Biochemist: The target is a chemotaxis phosphatase CheX-like domain-containing protein from Thermodesulfobacteriota.

Target sequence: MSTVLEALVSSVNEVIKTYTGLEPKPGKAFVRTEPTALGDVSAVNGLAGSGFTGMLTVTFSQECLFKILAVLFGNEPESLNDEVCDAAGELANQICGAFRRRFEEQGISLQAAVPVIVTGKGHSITPLCASQRMAVPFEIDGTKLVVELCLDKKNKT

Starting antibody Fv, numbered sequentially along each chain: VH: QVQLVQSGAEVKKPGASVKVSCKASGYDILLTTSHWVRQAPGQGLEWMGRIIVFFVFPKYAPRLQDRVTMTRDTSTSTVYMELSSLRSEDTAVYYCARRRFPPHQDFYWGQGTTVTVSS VL: DVVMTQSPLSLPVTLGQPASISCKSSQSLKFYNKKDYLNWFQQRPGQSPRRLIYEASKLDSGVPDRFSGSGSGTDFTLKISRVEAEDVGVYYCMQNRFTPDTFGQGTRLEIK

Here is the predicted structure of the unmutated complex.
Amino acid sequence: MSTVLEALVSSVNEVIKTYTGLEPKPGKAFVRTEPTALGDVSAVNGLAGSGFTGMLTVTFSQECLFKILAVLFGNEPESLNDEVCDAAGELANQICGAFRRRFEEQGISLQAAVPVIVTGKGHSITPLCASQRMAVPFEIDGTKLVVELCLDKKNKT
Amino acid sequence: QVQLVQSGAEVKKPGASVKVSCKASGYDILLTTSHWVRQAPGQGLEWMGRIIVFFVFPKYAPRLQDRVTMTRDTSTSTVYMELSSLRSEDTAVYYCARRRFPPHQDFYWGQGTTVTVSS
Amino acid sequence: DVVMTQSPLSLPVTLGQPASISCKSSQSLKFYNKKDYLNWFQQRPGQSPRRLIYEASKLDSGVPDRFSGSGSGTDFTLKISRVEAEDVGVYYCMQNRFTPDTFGQGTRLEIK
């Protein structure tokens, strides 16, 4: 599990620095017990492969997402419109891809579904995972995002 | 030195399509937003749209969105603009321009591509 | 679309003298009391445009400090403190707050 947490942190750092030049500051990892998202926009990637099933979720505060997108767009978004949500999905897809590549290097092949975007103040996401849901918070210029992961290893019989 | 080199001049008939390329030389590639701007003879500048290069994430001027497509090929450091259903008023010099993300923030333009639409 | 109106459209200037170009937008370019999304471009004869100023007042890389931008909201100004021969060309303001990005009509600067 510590190697998994290192992969999450490295994946977020790689993607955010590459696309924005911003420096995400990881906080202390913790276990999630409640379904309420820790932000305003969540991008959810289902994971499967090599005997694993799971979910990787990137949740942005609106402030964090708008700060990131201001770099990419050249102006700050004014609302959570379709373009902003699509961009959040693409960011999450890139983080998920970086995470999957690090697992591939360990001999574990994971496939990811196209991300689903969930919005709404106080929205909730309940993964159908038996395993603990781990979370890593990140701070970018005083704004926040959280990456969450659960992975179930299926027992082969 | 960073340069943006565009494809050569084109002469087209009404109803045809044109695809203009814009190749970066040097190292100016994936951390950019690429814009397309055109200038009709004797006229000012008109923004056509932009693409966030790494994501292939376009936004087009509403007037043109049914006829314009922007794409890229990261292996050759090239972006493309394709304009379909050409009309005589599409006769212009077409420029690509790239804004680099922080910390650089500079703005480079290609040399322009003349597209002439005539019967 | 946001209409960008420049004045004057033609600006003859004596070499070494200051020049000033006005740009007005039909809508405020200031985002939530933060940045003004206004840019200035220079197009020398027979050349591609070059960005001079972004965010109303920030000088682009490699642009001489005799160029400066000022203004906020709907009213903006480009100034050249001492005009040089290489400053001949057409100057455009451009807004990038609202889609589509829009340019002013251009101001032709010429040396008398």
């Amino acid at each position: 599990m510590s190697t998994v947490l290192e992969a999450l942190v490295s994946s977020v750092n790689e993607v955010i620095k590459t696309y924005t030049g911003l420096e995400p500051k990881p906080g202390k990892a913790f276990v999630r017990t409640e379904p309420t998202a820790l932000g305003d926009v969540s991008a959810v990637n289902g994971l499967a492969g090599s005997g694993f099933t799971g979910m990787l979720t990137v949740t942005f505060s609106q402030e964090c997402l708008f700060k990131i997108l201001a770099v990419l767009f050249g102006n700050e978004p004014e609302s959570l419109n379709d373009e902003v949500c699509d961009a959040a999905g693409e960011l999450a897809n890139q983080i998920c891809g970086a995470f999957r590549r690090r697992f591939e290097e360990q001999g574990i092949s994971l496939q990811a579904a196209v991300p689903v975007i969930v919005t709404g103040k106080g929205h909730s996401i309940t993964p159908l995972c038996a395993s603990q849901r781990m979370a890593v918070p990140f701070e970018i210029d005083g704004t926040k995002l959280v990456v969450e992961l659960c992975l179930d290893k299926k027992n082969k019989t | 030195q960073v340069q943006l080199v565009q494809s050569g001049a084109e002469v087209k008939k009404p109803g045809a399509s044109v695809k203009v390329s814009c190749k970066a030389s040097g190292y100016d590639i994936l951390l950019t937003t690429s814009h397309w701007v055109r200038q009709a003879p004797g006229q000012g500048l008109e923004w056509m749209g932009r693409i966030i290069v790494f994501f292939v994430f376009p936004k087009y001027a509403p007037r043109l969105q049914d006829r314009v497509t922007m794409t890229r090929d990261t292996s050759t450091s090239t972006v493309y603009m394709e304009l379909s259903s050409l009309r005589s008023e599409d006769t212009a010099v077409y420029y690509c321009a790239r804004r680099r993300f922080p910390p650089h923030q500079d703005f480079y333009w290609g040399q322009g591509t003349t597209v002439t639409v005539s019967s | 679309d946001v209409v960008m109106t420049q004045s004057p459209l033609s600006l003859p200037v004596t070499l070494g003298q200051p020049a000033s170009i006005s740009c007005k937008s039909s809508q405020s370019l200031k985002f939530y009391n933060k940045k003004d999304y206004l840019n200035w471009f220079q197009q020398r004869p027979g050349q591609s445009p070059r960005r001079l100023i972004y965010e109303a007042s920030k000088l682009d890389s490699g642009v001489p400090d005799r160029f400066s931008g000022s203004g906020s909201g709907t009213d903006f100004t480009l100034k050249i403190s001492r005009v040089e021969a290489e400053d001949v060309g057409v100057y455009y303001c451009m807004q990038n707050r609202f889609t589509p990005d829009t340019f002013g009509q251009g101001t032709r600067l010429e040396i008398k």

All structures and binding effects here are computed rather than measured.

The first mutant pairs heavy-chain R99Y with light-chain R97Y. What happens?

Structural biologist: Heavy-chain R99 hydrogen-bonds to the target backbone at V71 and L72, while light-chain R97 makes a backbone hydrogen bond to target N75 and a salt bridge with E78. Predicted affinity is far lower with the tyrosines. No reliable binding pose emerges, and neither mutation can be blamed alone.

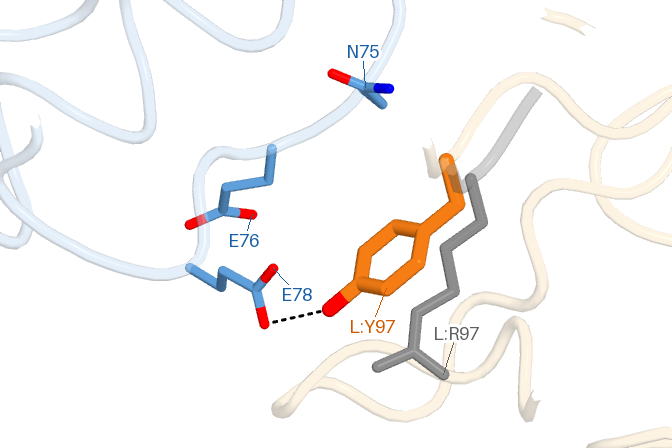
Light-chain R97Y, old side chain gray and new orange, with target N75, E76 and E78 in blue. In every panel, a dashed line is a polar contact in that particular model; only those that persist from model to model count as bonds in the text.

Biochemist: What about heavy-chain F57I?

Structural biologist: F57 rests against target F73, E83, D86 and A87. The modelled interface is about as good, and the parent stays. Isoleucine touches only E83 and A87, while heavy-chain P102 gains target T20, so the ring seems dispensable here.

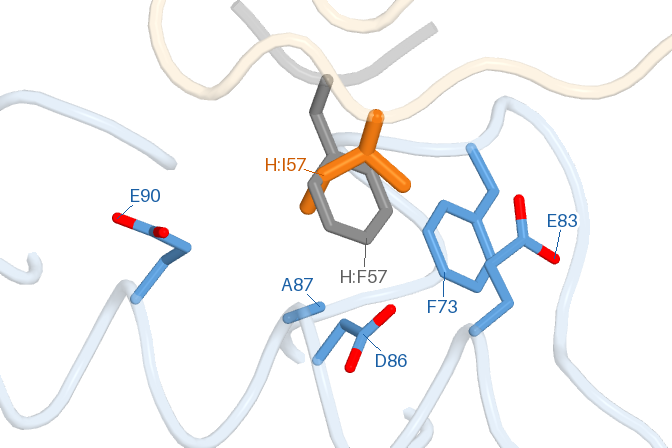
Heavy-chain F57I with target F73, E83, D86 and A87.

Biochemist: And light-chain K34R/Y37T?

Structural biologist: K34 only grazes target E76, but Y37 lies against N75 and hydrogen-bonds to E76's backbone. The pair is predicted to destabilize the complex severely, leaving its arrangement uncertain. Losing tyrosine's reach is a plausible cause, though not isolated.

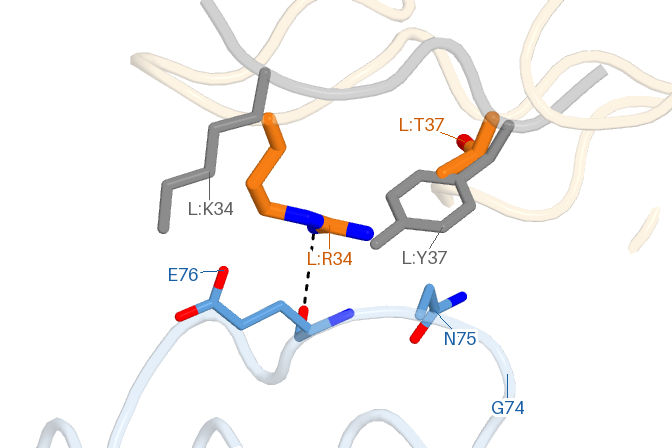
Light-chain K34R/Y37T with target G74, N75 and E76.

Biochemist: How does heavy-chain K59N fare?

Structural biologist: K59 forms a salt bridge with target E83. Predicted affinity is lower. Asparagine still touches and hydrogen-bonds to E83, which suggests that a neutral partner cannot replace the positive charge.

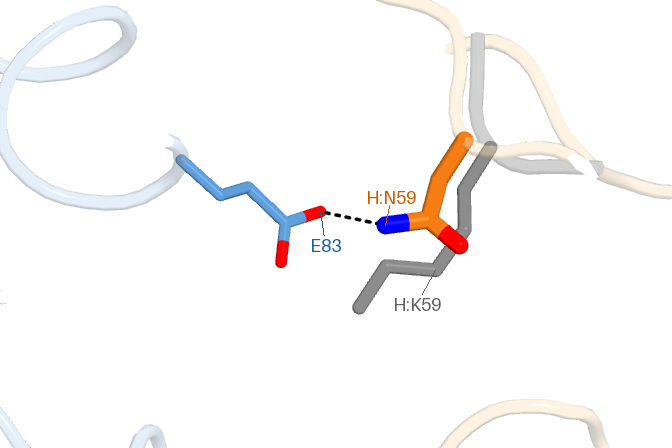
Heavy-chain K59N with target E83.

Biochemist: What comes of heavy-chain F54T/F55L?

Structural biologist: In CDR-H2, F54 contacts target Y19, and F55 contacts L72, E90 and L91. The modelled interface improves, making this the parent. Both new residues touch Y19, and T54 hydrogen-bonds to its backbone. Heavy-chain L31 also gains target T20 and G21, and heavy-chain R50 gains F73. Smaller side chains may let the loops settle differently, but their contributions cannot be separated.

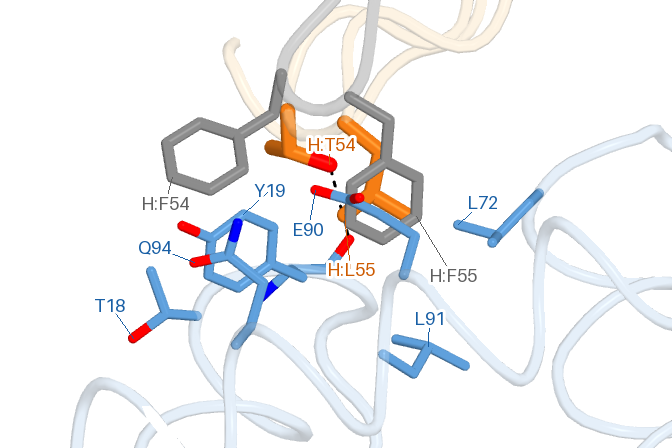
Heavy-chain F54T/F55L with target Y19, L72, E90 and L91.

Biochemist: Now heavy-chain K59V with light-chain F31Y?

Structural biologist: K59 pairs with target E83, and F31 lies along the target loop at E76, P77 and E78. The modelled interface deteriorates. Tyrosine keeps those loop contacts and hydrogen-bonds to P77's backbone, but valine scarcely reaches E83. Given K59N, the lost salt bridge is the likelier cause.

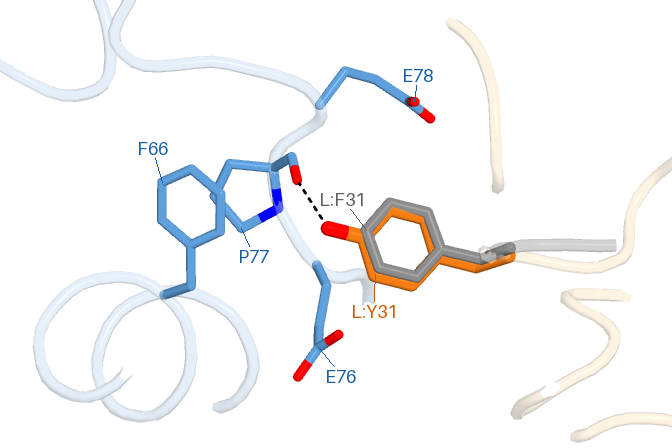
Light-chain F31Y with target E76, P77 and E78.

Biochemist: What does heavy-chain L31T/R99S do?

Structural biologist: L31 touches target T20 and G21, while R99 bonds to the V71 and L72 backbone. Predicted affinity is much lower, with no dependable pose to inspect. Both mutants lacking R99 fare badly, hinting that its hydrogen bonds matter, although each carries another mutation.

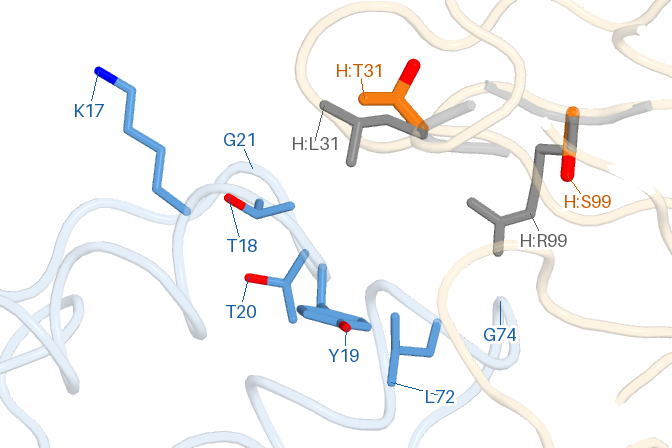
Heavy-chain L31T/R99S laid onto the parent's pose, with target T20, G21 and L72.

Biochemist: And heavy-chain F101N?

Structural biologist: F101, in CDR-H3, sits against target T20, V71 and L72. The modelled interface deteriorates sharply. Asparagine keeps V71 and hydrogen-bonds to Y19's backbone, but heavy-chain L31 and R50 lose packing contacts. A small polar group apparently cannot replace the ring on this hydrophobic patch.

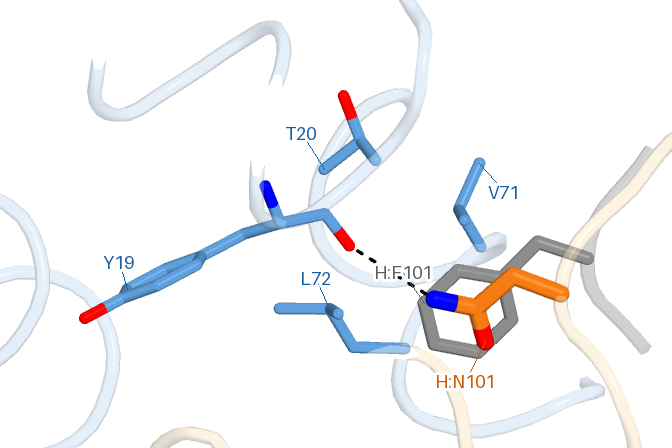
Heavy-chain F101N with target Y19, T20, V71 and L72.

Biochemist: How about light-chain Y32T?

Structural biologist: Y32 just brushes target E78. Predicted affinity is essentially unchanged, so the parent is kept. Threonine makes no consistent contact, while light-chain N33 gains a hydrogen bond to target E76. The tyrosine probably contributes little in this parent.

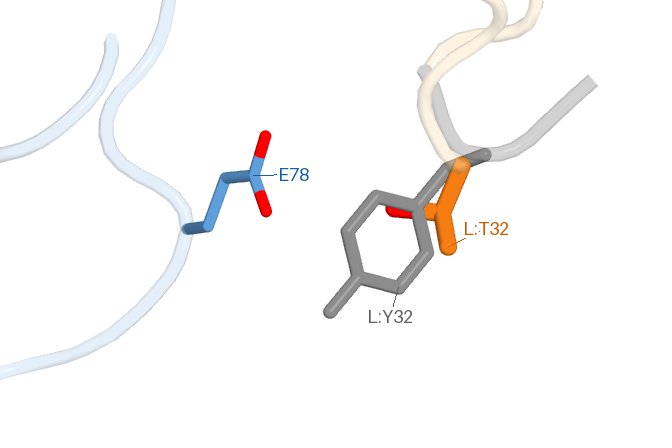
Light-chain Y32T with target E78.

Biochemist: What happens with heavy-chain L31H?

Structural biologist: L31, in CDR-H1, leans on target T20 and G21. Histidine is predicted to destabilize the complex. It touches T18 and hydrogen-bonds to the K17 and T18 backbone, while heavy-chain R50 loses target F73. The new bonds may not repay the lost packing and the cost of desolvating a polar ring.

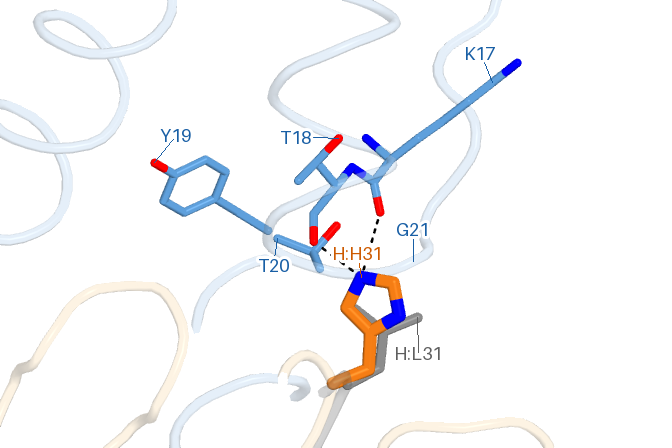
Heavy-chain L31H with target K17, T18, T20 and G21.

Biochemist: And light-chain F31G?

Structural biologist: This CDR-L1 ring covers target E76, P77 and E78. Predicted affinity is higher without it, and the mutant becomes the parent. Glycine hardly contacts E78, but light-chain Y32 now packs there and adds a backbone hydrogen bond, while light-chain N33 meets E76. Less bulk or more flexibility probably lets these neighbours approach.

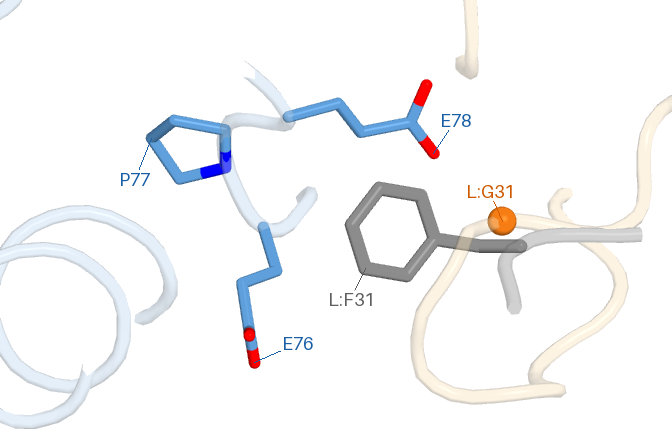
Light-chain F31G with target E76, P77 and E78.

Biochemist: What about heavy-chain F101S?

Structural biologist: F101 still covers target T20, V71 and L72. Serine is predicted to destabilize the complex greatly. It holds no steady contact, and the pose shifts: the light chain gains contacts with target E76, while heavy-chain L31 loses T20 and G21 and heavy-chain I52 loses L72. The ring seems to help seat the heavy chain.

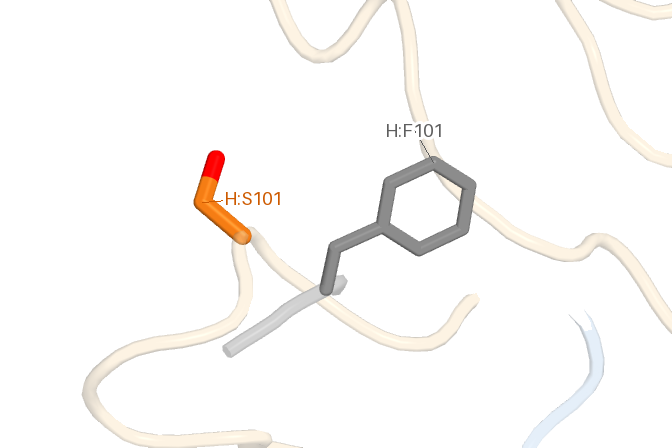
Heavy-chain F101S, with the parent laid onto the mutant's pose.

Biochemist: How does heavy-chain I52V/F101M compare?

Structural biologist: I52 touches target L72 and F73, beside F101's patch of T20, V71 and L72. Predicted affinity is lower. Valine keeps isoleucine's partners and methionine keeps V71 and L72, but T20 is lost, as is heavy-chain T54's hydrogen bond to target Y19. Hydrophobicity may be insufficient without a matching shape, though either mutation could be responsible.

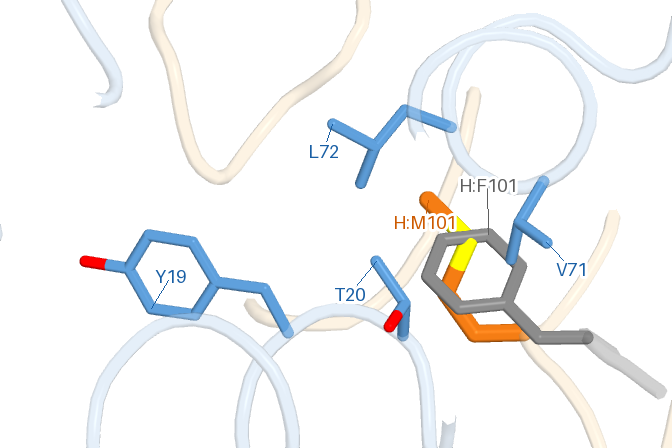
Heavy-chain F101M with target Y19, T20, V71 and L72.

Biochemist: And light-chain R97N?

Structural biologist: R97, in CDR-L3, bonds to target N75 through its backbone and pairs with E78. The modelled interface deteriorates. Asparagine only skims those residues, and light-chain Y32 loses its hydrogen bond to E78. This acidic loop likely favors arginine's length and charge.

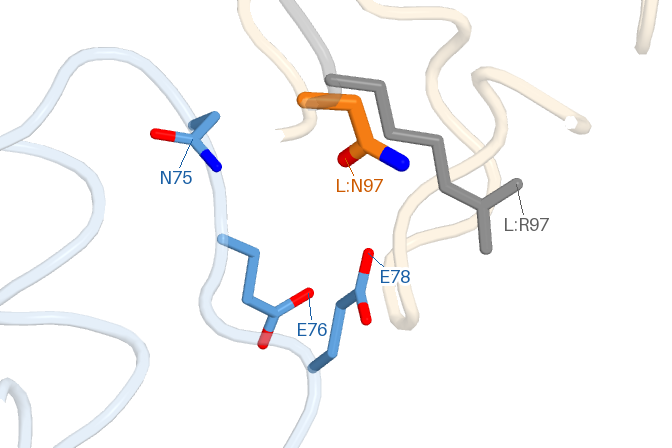
Light-chain R97N with target N75, E76 and E78.

Biochemist: What does heavy-chain T54F/P102Q do?

Structural biologist: T54 touches target Y19 and bonds to its backbone, while P102 rests on V71. The pair is predicted to stabilize the complex and is carried forward. The restored F54, now beside L55, contacts target Y19, L72, L91 and Q94, with a backbone hydrogen bond to Q94. Q102 touches T20 and hydrogen-bonds to T18's backbone. Leucine may leave F54 room that the original F55 occupied, but Q102 could equally explain the gain.

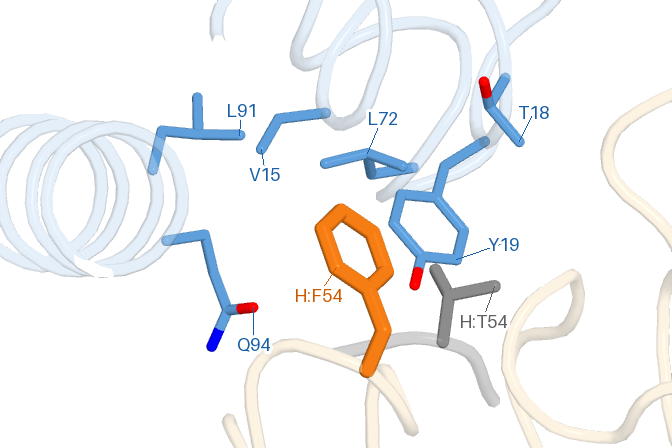
Heavy-chain T54F with target Y19, L72, L91 and Q94.

Biochemist: And heavy-chain F54N/L55R?

Structural biologist: F54 nestles among target Y19, L72, L91 and Q94, and L55 touches E90 and L91. Predicted affinity is far lower. Asparagine hydrogen-bonds to Y19 and arginine forms a salt bridge with E90, but heavy-chain F57 loses target F73 and E83. The polar bonds apparently cannot make up for lost hydrophobic packing.

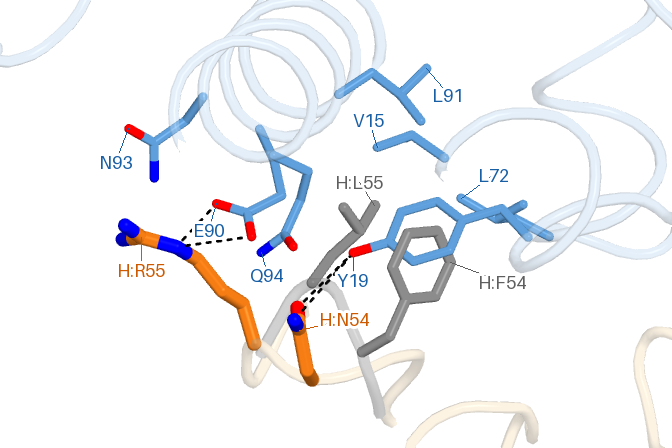
Heavy-chain F54N/L55R with target Y19, L72, E90 and L91.

Biochemist: Which design is best overall?

Structural biologist: The one carrying heavy-chain F55L/P102Q and light-chain F31G, with heavy-chain F54 restored. Its interface is confidently modelled, and its predicted affinity is far higher than the starting design's.

Final sequence: VH: QVQLVQSGAEVKKPGASVKVSCKASGYDILLTTSHWVRQAPGQGLEWMGRIIVFLVFPKYAPRLQDRVTMTRDTSTSTVYMELSSLRSEDTAVYYCARRRFQPHQDFYWGQGTTVTVSS VL: DVVMTQSPLSLPVTLGQPASISCKSSQSLKGYNKKDYLNWFQQRPGQSPRRLIYEASKLDSGVPDRFSGSGSGTDFTLKISRVEAEDVGVYYCMQNRFTPDTFGQGTRLEIK

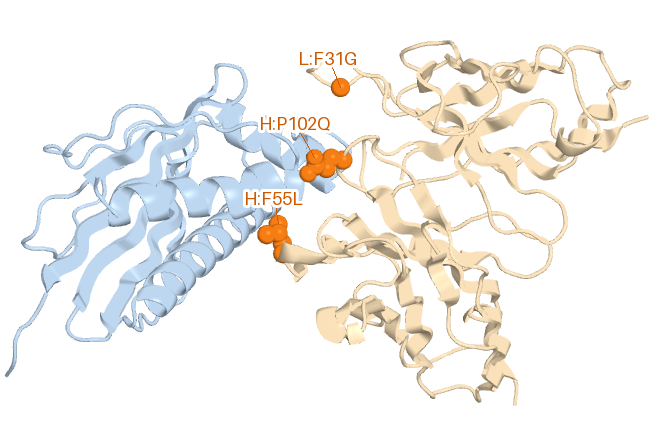
The final complex, target pale blue and binder pale orange, with side chains that differ from the start as orange spheres.

Biochemist: So what does this target want from a binder?

Structural biologist: The predictions favor hydrophobic cover for the target's helical surface around Y19, V71, L72 and L91. That means phenylalanine at heavy-chain 101 and, on evidence from paired mutations, F54 beside L55, with Q102 reaching the target backbone nearby. Heavy-chain 57 tolerates isoleucine.

Around that patch, they favor long, positive side chains: heavy-chain K59 for target E83 and light-chain R97 for target E78. Heavy-chain R99 and light-chain Y37, which hydrogen-bond to the target backbone, look worth keeping, though neither is changed alone. At light-chain 31, glycine is preferred to phenylalanine.

They disfavor neutralizing those salt bridges or trading packing at heavy-chain 31, 101 or the 54/55 pair for polar side chains, even when new hydrogen bonds form.